# Designing an antibody Fv against ferrous iron transport protein A

The target is ferrous iron transport protein A from Burkholderiales: MRPEVSVPVTLDDALLRQPLQVDGIDVTGAPPEWATWLSDIGFVPGERVMLLHRAAMGGDPLVARIGLSTFALRRAEAACIQVSVPAGA

The starting Fv, numbered sequentially along each chain: VH: EVQLQQPGPVLVKPGPSVKISCKASGFDFKYYASHWVKQSHGKSLEWIGLVFHYYGFTYYNQQFKGKATLTVDTSSSTAYMDLNSLTSEDSAVYYCTREPAYYEDYGVWGTGTTVTVSS VL: QIVLTQSPALMAASPGEKVTITCSVSSSSSDNPVHWYQQKSETSPKPWIYGTSNLASGVPVRFSGSGSGTSYSLTISSMEAEDAATYYCQQDYDLSWTFGGGTKLEIK

Backbone model:
């Protein structure tokens, strides 16, 4: 049994180039329509995700690879995306 | 249906610039990115760069920095590429293509614009 | 800087022959999939195989893709005249796209 690796809860806290998977979308405290469009562009449970770039000083935007695609997000949008380290990482 | 419409062939003189449009339809344009690709006659495909539509953030192939400028107009769902300081080496077909979305949208390409820079 | 090297640059095959086209990626640390495009003269590239092994919509099942690490291939199990085209591999790495030099496949 491997020890659990400490992981970010949301994509906006991810390390660059860290392999992650999407666990879900939580828009509590955010516009509810963000759940639909984030899932429409590929942020669905089980999909592979990786943060590729963030602005200096931690501002907007963040750039993420989701599956085979790349999207720019604001930090608030990325905070809605729940993530975990894939098994075997 | 997802479509990317580009203008037909253009003939231009060396020196000035040309701006090529890529009009999108069939998807929510502002949440996507566009790539631009050059294909010189008899040659392979060269990646020019990309633009993320929502923020206008761009990333260029180093070879094309200073040559190409990528912009978007989200109100018209149109991406643009401006080529400056035209020479005969800029004669090529230029394609726009959308960053693939979730699974079934992989690889939507524009119709291509042939740019001919005459001497 | 990732370089994709396709081999062969030019080949011909008779109807019914098995065809294999290869794409070598310069960095062994890449775990990114390779995509393939078919291009016929005077037309836009068509997505053909994505994510290394998935056929794009409408692509005949005689096509397959495989590979990992630095070595990828596109295979046609039985050549048909309509398969004559130029095939390009492509990889997406760190926001950048890189294309192979192309393989022109002709029918004998």
């Amino acid at each position: 049994m491997r020890p659990e690796v400490s992981v970010p809860v949301t994509l906006d806290d991810a390390l660059l180039r860290q392999p992650l998977q999407v666990d879900g979308i939580d828009v509590t405290g955010a516009p509810p329509e963000w759940a639909t469009w984030l899932s429409d562009i590929g942020f669905v449970p089980g999909e592979r995700v990786m943060l590729l770039h963030r602005a200096a000083m931690g501002g907007d935007p963040l750039v993420a690879r989701i599956g085979l695609s790349t999207f720019a997000l604001r930090r608030a949008e990325a905070a809605c995306i729940q993530v975990s380290v894939p098994a075997g990482a | 249906e997802v479509q990317l419409q580009q203008p037909g062939p253009v003939l231009v003189k060396p020196g000035p610039s040309v701006k090529i449009s890529c009009k999108a339809s069939g998807f929510d344009f502002k949440y996507y990115a566009s790539h631009w690709v050059k294909q010189s006659h008899g040659k392979s495909l060269e990646w020019i760069g990309l633009v993320f539509h929502y923020y206008g953030f761009t990333y260029y192939n180093q070879q094309f920095k200073g040559k190409a400028t990528l912009t978007v107009d989200t109100s018209s769902s149109t991406a643009y590429m401006d080529l400056n300081s035209l020479t005969s080496e800029d004669s090529a077909v230029y394609y726009c293509t959308r960053e693939p979305a979730y699974y079934e949208d992989y690889g939507v390409w524009g119709t291509g614009t042939t740019v001919t820079v005459s001497s | 800087q990732i370089v994709l090297t396709q081999s062969p640059a030019l080949m011909a095959a008779s109807p019914g022959e098995k065809v294999t086209i290869t794409c070598s990626v310069s960095s062994s640390s890449s775990d990114n999939p390779v995509h393939w495009y078919q291009q016929k003269s005077e037309t836009s590239p068509k997505p053909w195989i994505y994510g290394t092994s998935n056929l794009a919509s409408g692509v005949p099942v005689r096509f397959s893709g495989s590979g990992s690490g630095t070595s990828y291939s596109l295979t046609i199990s039985s050549m048909e005249a309509e398969d004559a085209a130029t095939y390009y591999c492509q990889q997406d790495y760190d926001l950048s796209w890189t294309f192979g030099g192309g393989t022109k496949l002709e029918i004998k």

All structures and binding outcomes here are computed predictions, not measurements.

## Trial 1

Q: What predicted binding verdict would you give heavy-chain Y102S and Y103L?

A: Neutral; predicted binding is flat. In CDR-H3, Y102 lies against target G42 and V44, and Y103 hydrogen-bonds to target E47. Serine instead makes a backbone hydrogen bond to target S69, leucine only grazes E47, and heavy-chain Y106 gains contact with target L68. These gains may offset the losses. The starting design stays.

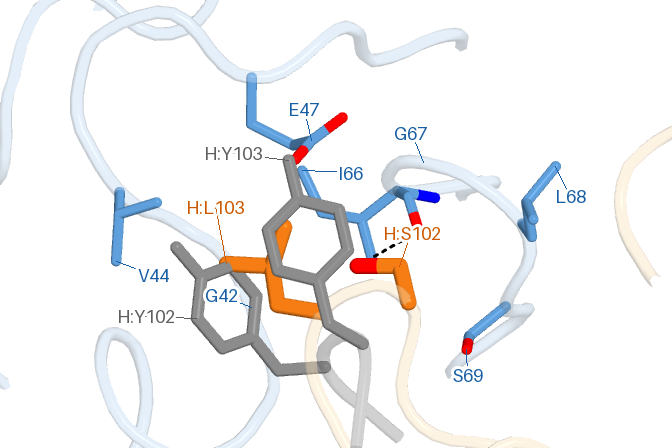
Heavy-chain Y102S and Y103L near target G42, V44, E47 and S69, with old side chains gray, new ones orange and target residues blue. These views use one predicted model apiece and draw its polar contacts as dashes; the text counts only contacts that most of the models share.

## Trial 2

Q: Would heavy-chain F57I and Y102M with light-chain D94I be predicted to improve on the best design so far?

A: No, it is a lateral change. In CDR-H2, isoleucine reaches target P61, where F57 has no steady contact. Methionine keeps target G42 and trades V44 for G67. In CDR-L3, a salt bridge to target R17 becomes nonpolar contact, a loss that seems tolerable in this combination.

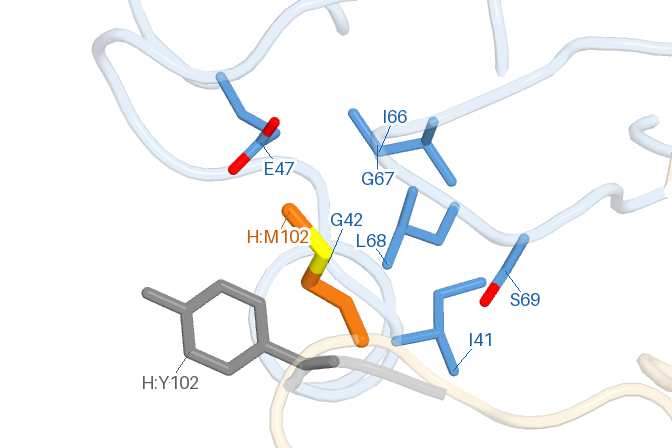
Heavy-chain Y102M near target G42 and G67.

## Trial 3

Q: With heavy-chain Y102D and Y103W and light-chain Y50H, is the Fv expected to hold the target as well as before?

A: Yes, about as well. Aspartate only brushes target S69, tryptophan finds no lasting partner, and framework position 50 nearly loses target L68. The original tyrosine contacts appear to contribute little here.

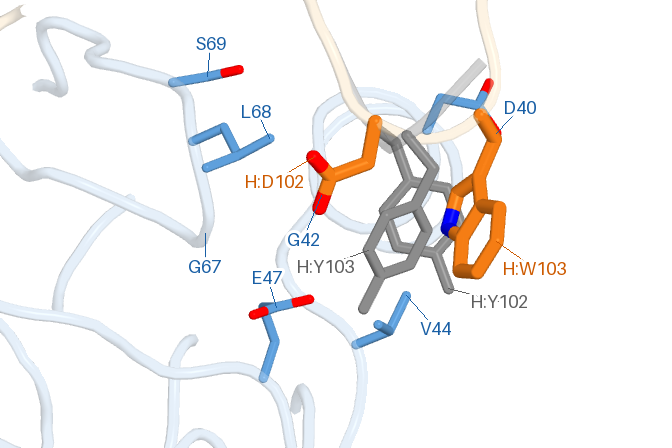
Heavy-chain Y102D and Y103W near target G42, V44, E47 and S69.

## Trial 4

Q: What is the modelled binding verdict on heavy-chain Y103F and light-chain Y50A?

A: Indifferent: no real change. Phenylalanine lacks the hydroxyl to bond with target E47, although heavy-chain Y102 now rests against that residue. Alanine scarcely reaches target L68. The E47 hydrogen bond again looks dispensable, and the starting design remains the best so far.

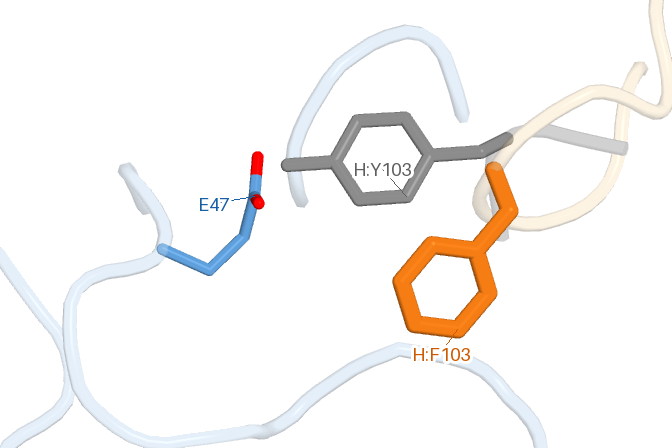
Heavy-chain Y103F beside target E47.

## Trial 5

Q: Are heavy-chain F57T and E99L likely to reinforce the predicted interaction?

A: No, they likely undermine it, and the variant cannot be placed reliably on the target. F57 has no steady contact to lose, but E99 in CDR-H3 touches target S69 and hydrogen-bonds to the backbone of T70. Leucine's side chain cannot make that bond, a plausible cause, though neither substitution is tested alone.

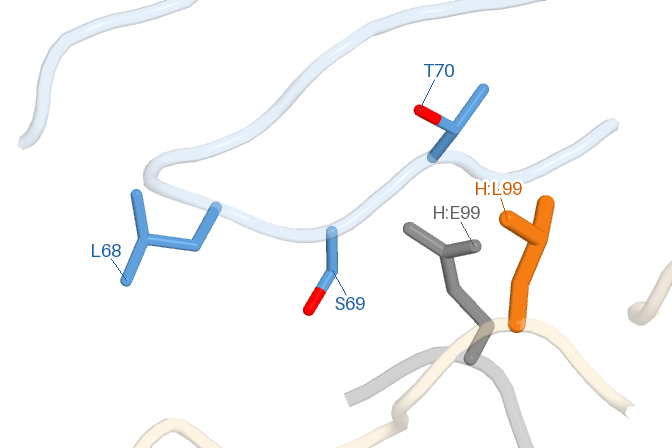
Heavy-chain E99L near target L68, S69 and T70.

## Trial 6

Q: How would you call predicted binding for heavy-chain F52N with light-chain N32D and D92Y?

A: Unfavorable; predicted binding drops sharply, leaving no dependable arrangement. F52 in CDR-H2 covers target strand residues V63, T70, F71 and A72, a largely nonpolar patch that asparagine should suit poorly. Light-chain D92 also gives up its salt bridge to target R65, which N32 only skims. Either the patch or the salt bridge could account for the fall.

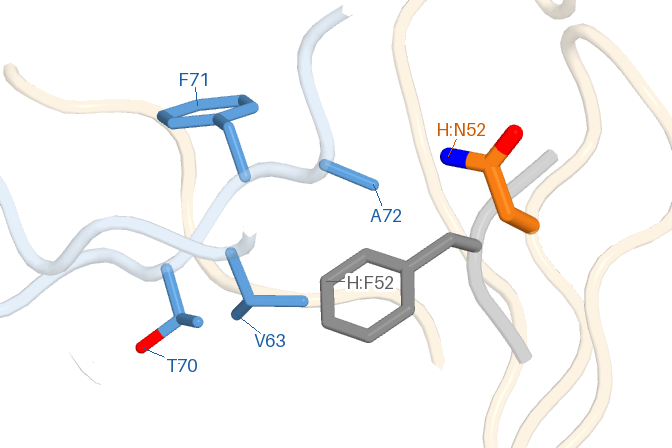
Heavy-chain F52N near target V63, T70, F71 and A72.

## Trial 7

Q: Would swapping the best design so far for the heavy-chain Y32M, Y55R and Y102T variant improve predicted binding?

A: No, it is a setback, with an uncertain binding position. The substitutions remove rings from target F71 (Y32), P61 and R74 (Y55), and G42 and V44 (Y102). Y55 also hydrogen-bonds to R74, so arginine there may bring like charges together, though the blame cannot be separated.

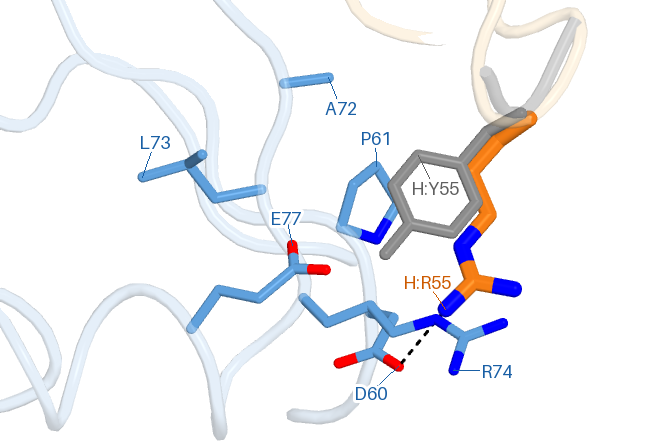
Heavy-chain Y55R near target P61, R74 and E77.

## Trial 8

Q: Does the heavy-chain F57Y and Y102L variant hold the modelled target as well as before?

A: Yes, and even better. Y57 settles against P61 in a target loop, where phenylalanine has no steady contact, while L102 keeps target G42 but lets go of V44. The added contact may help, but isoleucine also reaches P61 in trial 2 without a net gain, so the contacts explain this only partly. Both substitutions are carried forward.

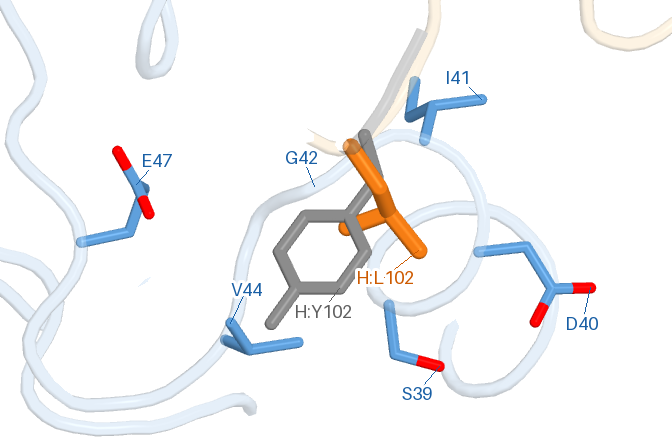
Heavy-chain Y102L near target G42 and V44.

## Trial 9

Q: What is the computed binding verdict on heavy-chain Y31N and Y55F?

A: Unfavorable: much weaker predicted binding. Position 31 in CDR-H1 touches target W37 either way. In the best design so far, Y55 lies against target R74 and E77 and hydrogen-bonds to E77. Phenylalanine loses that bond and contacts D60, P61 and R74. Heavy-chain Y54 gains target R74 and light-chain L95 gains T70, but these apparently fail to compensate.

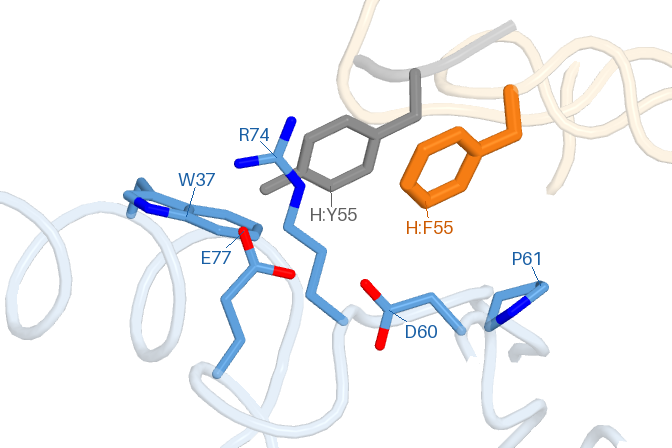
Heavy-chain Y55F near target D60, P61, R74 and E77.

## Trial 10

Q: Is the predicted interaction likely to be reinforced by heavy-chain Y31N and E99D with light-chain P33S?

A: Yes, likely reinforced, and all three are carried forward. N31 turns simple contact with target W37 into a hydrogen bond and reaches I41 in the target's helix. The shorter D99 leaves target S69 and F71 but keeps the bond to the T70 backbone. In CDR-L1, S33 releases target L68.

Elsewhere on the heavy chain, F52 gains target V63, Y59 touches and hydrogen-bonds to H53, and A101 loses I41. No single substitution earns the credit, but Y31N's presence here makes Y55F the likelier culprit in trial 9.

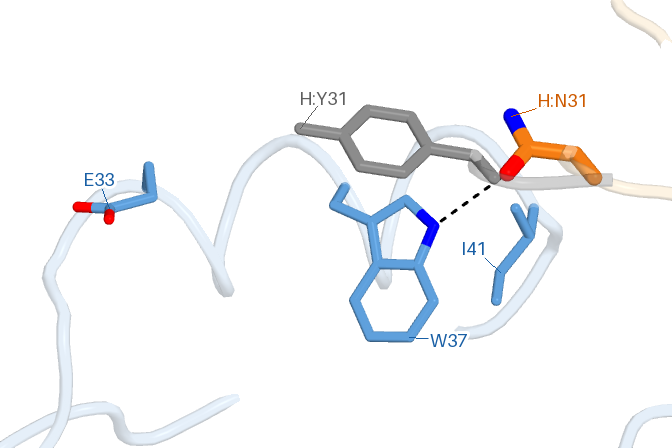
Heavy-chain Y31N near target W37 and I41.

## Trial 11

Q: What verdict would you give light-chain D31E and Y50R for predicted binding?

A: Unfavorable; predicted binding goes far down. Glutamate preserves the salt bridge to target R17, but arginine hardly meets target L68. Heavy-chain P100 also loses L68, and L102 loses target I66. Since histidine and alanine are tolerated at position 50 earlier, the trouble may be a long, charged side chain disturbing CDR-H3, though D31E could contribute.

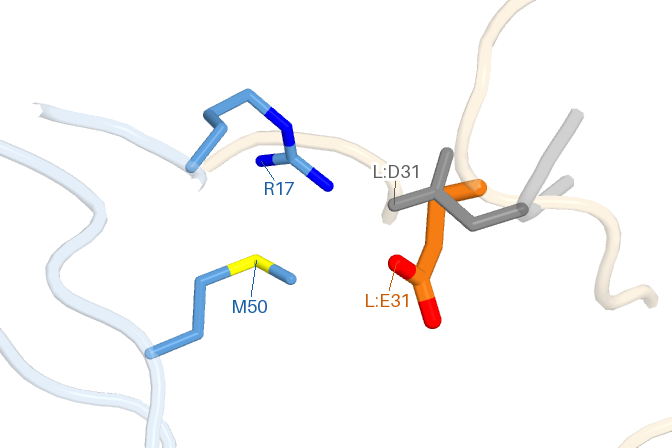
Light-chain D31E near target R17 and M50.

## Trial 12

Q: Would heavy-chain F52I with light-chain L95Y be expected to improve on the best design so far?

A: No, it is a major setback, and no trustworthy complex emerges. Both original residues touch target V63, and F52 also spans T70, F71 and A72. Branched isoleucine may cover that surface less well than a flat ring, while tyrosine may crowd the space that L95 fills.

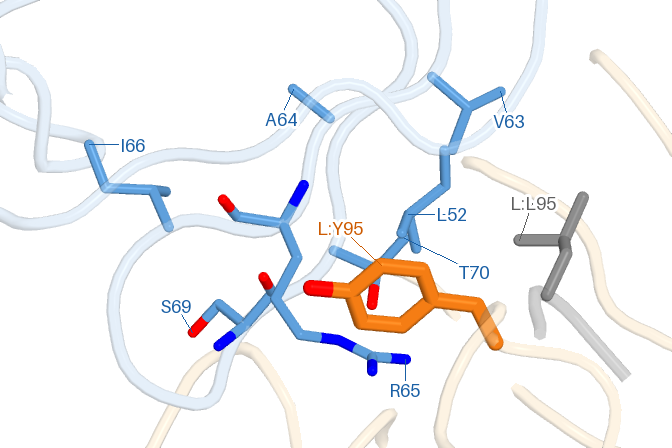
Light-chain L95Y near target V63, R65 and T70, with the variant laid onto the earlier design's pose.

## Trial 13

Q: With heavy-chain F52V and Y59H, is the Fv predicted to hold on as well as before?

A: No, far less well, and its placement becomes unreliable. Valine offers much less surface than F52 to the target's V63 patch. Y59 touches target V63 and H53 and hydrogen-bonds to H53, which the shorter histidine may not manage. Both changes could loosen CDR-H2 from the strands.

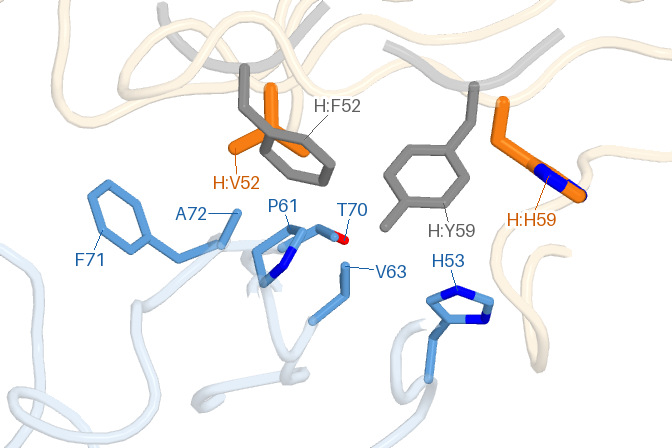
Heavy-chain F52V and Y59H near target H53, V63, F71 and A72.

## Trial 14

Q: What is the predicted binding verdict on heavy-chain N31D, Y55S and L102F?

A: Unfavorable: far weaker, with no well-defined complex. Aspartate adds charge where N31 meets target W37 and I41. Serine is probably too short to replace Y55 at target R74 and E77. Phenylalanine adds bulk where L102 touches target G42 and I66 and bonds to S69 through its backbone, although the starting design accommodates a ring there.

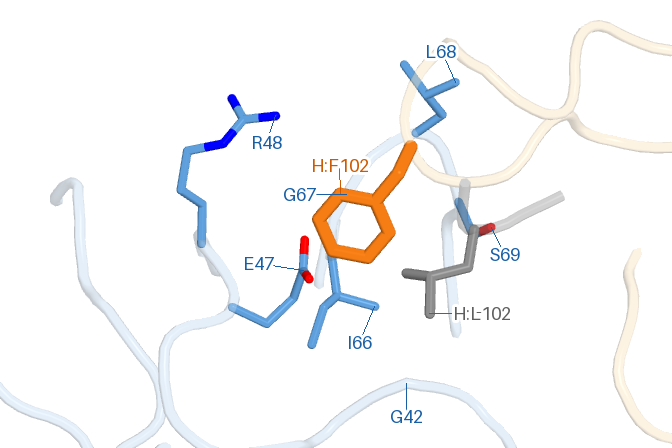
Heavy-chain L102F near target G42, I66 and S69, with the variant superimposed on the earlier design's pose.

## Trial 15

Q: Are heavy-chain Y57N, Y59S and Y103I likely to reinforce the modelled interaction?

A: No, they likely undermine it severely, leaving the binding position in doubt. Y57 rests on target P61 and hydrogen-bonds to R74, while Y59 engages H53 and V63. Small polar replacements probably lack the reach and surface for this. Y103, which only brushes target E47 and L68, seems less likely to matter.

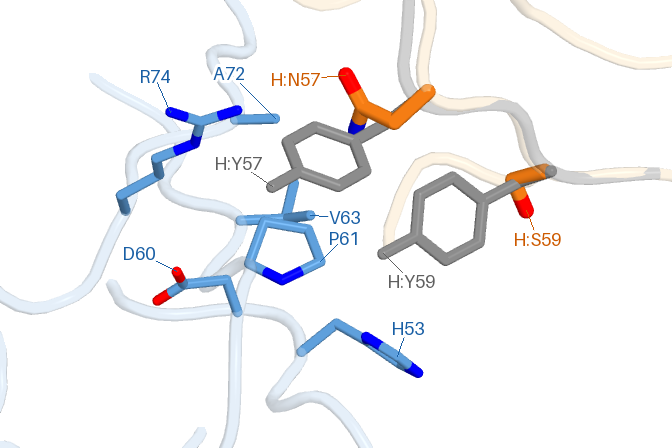
Heavy-chain Y57N and Y59S near target H53, P61, V63 and R74, with the variant laid onto the earlier design's pose.

## Trial 16

Q: How would you call predicted binding for heavy-chain F52R and A101L?

A: Unfavorable; predicted binding falls steeply, and the Fv finds no convincing placement. Arginine puts a charge where F52 covers the largely nonpolar patch around target V63 and F71. A101 hydrogen-bonds through its backbone to target S69, and a bulkier leucine might displace that stretch of CDR-H3.

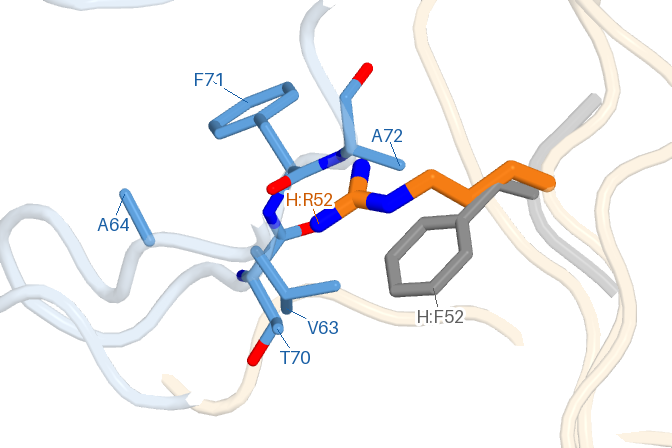
Heavy-chain F52R near target V63, T70, F71 and A72, with the variant superimposed on the earlier design's pose.

## Trial 17

Q: Would heavy-chain Y103G with light-chain Y50F and Y93D improve on the predicted binding of the best design so far?

A: No, it is a large setback. None of the new residues keeps a steady contact. Y103 has little to lose, but Y50 gives up target L68, and Y93 loses its packing and hydrogen bonds with target R17, despite aspartate's complementary charge.

Light-chain S30 gains a bond to R17. However, heavy-chain Y57 loses its bond to target R74, L102 leaves I66, and light-chain D92 loses its backbone bond to R65, suggesting a wider shift.

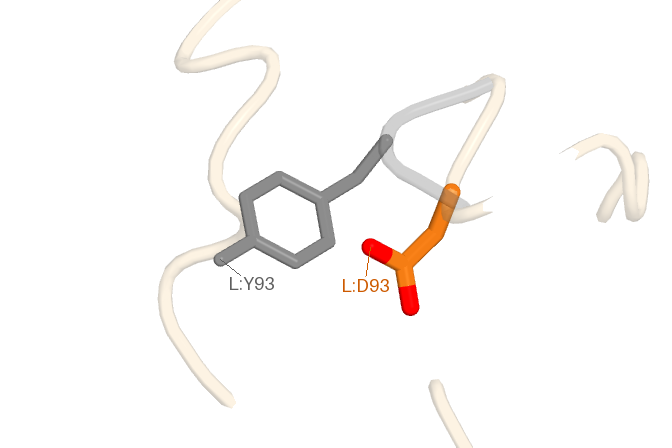
Light-chain Y93D, with the old binder laid onto the new pose and no target residue close enough to draw.

## The resulting design

The best design overall comes from trial 10 and carries heavy-chain Y31N, F57Y, E99D and Y102L with light-chain P33S. It is predicted to bind far better than the start, with a confidently modelled interface.

Its sequence: VH: EVQLQQPGPVLVKPGPSVKISCKASGFDFKNYASHWVKQSHGKSLEWIGLVFHYYGYTYYNQQFKGKATLTVDTSSSTAYMDLNSLTSEDSAVYYCTRDPALYEDYGVWGTGTTVTVSS VL: QIVLTQSPALMAASPGEKVTITCSVSSSSSDNSVHWYQQKSETSPKPWIYGTSNLASGVPVRFSGSGSGTSYSLTISSMEAEDAATYYCQQDYDLSWTFGGGTKLEIK

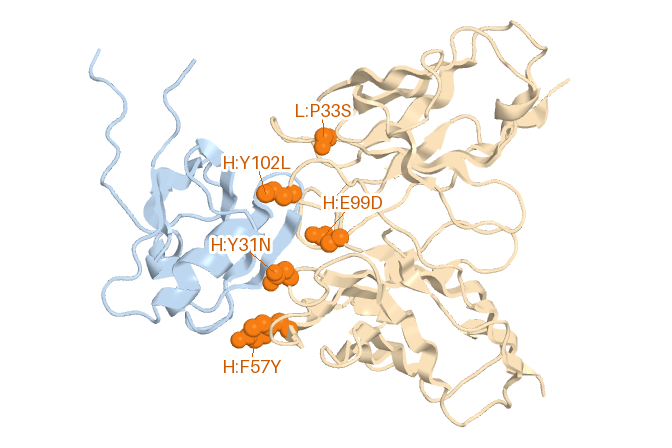
The whole final complex, with the target pale blue, the binder pale orange and side chains that differ from the start as orange spheres.

## What this target wants from a binder

Because the substitutions come in groups, each preference is an inference. The predictions favor an aromatic CDR-H2: F52 over target V63, T70, F71 and A72, with tyrosines at 55, 57 and 59 offering ring surface and hydrogen bonds toward E77, R74 and H53 respectively.

Elsewhere on the heavy chain, they favor asparagine at 31 beside target W37 and I41, an acidic residue at 99 bonding to the T70 backbone, and backbone bonds from positions 100 to 102 to S69. Leucine suits 102, though this position and 103 tolerate variety early on.

On the light chain, they favor D31 and Y93 at target R17, D92 at R65, L95 at V63 and Y50 at L68.

The predictions argue against replacing heavy-chain F52, stripping the CDR-H2 tyrosines of their rings or hydroxyls, or making heavy-chain position 99 nonpolar. Arginine at light-chain 50 and added bulk at light-chain 95 or heavy-chain 101 are also suspect.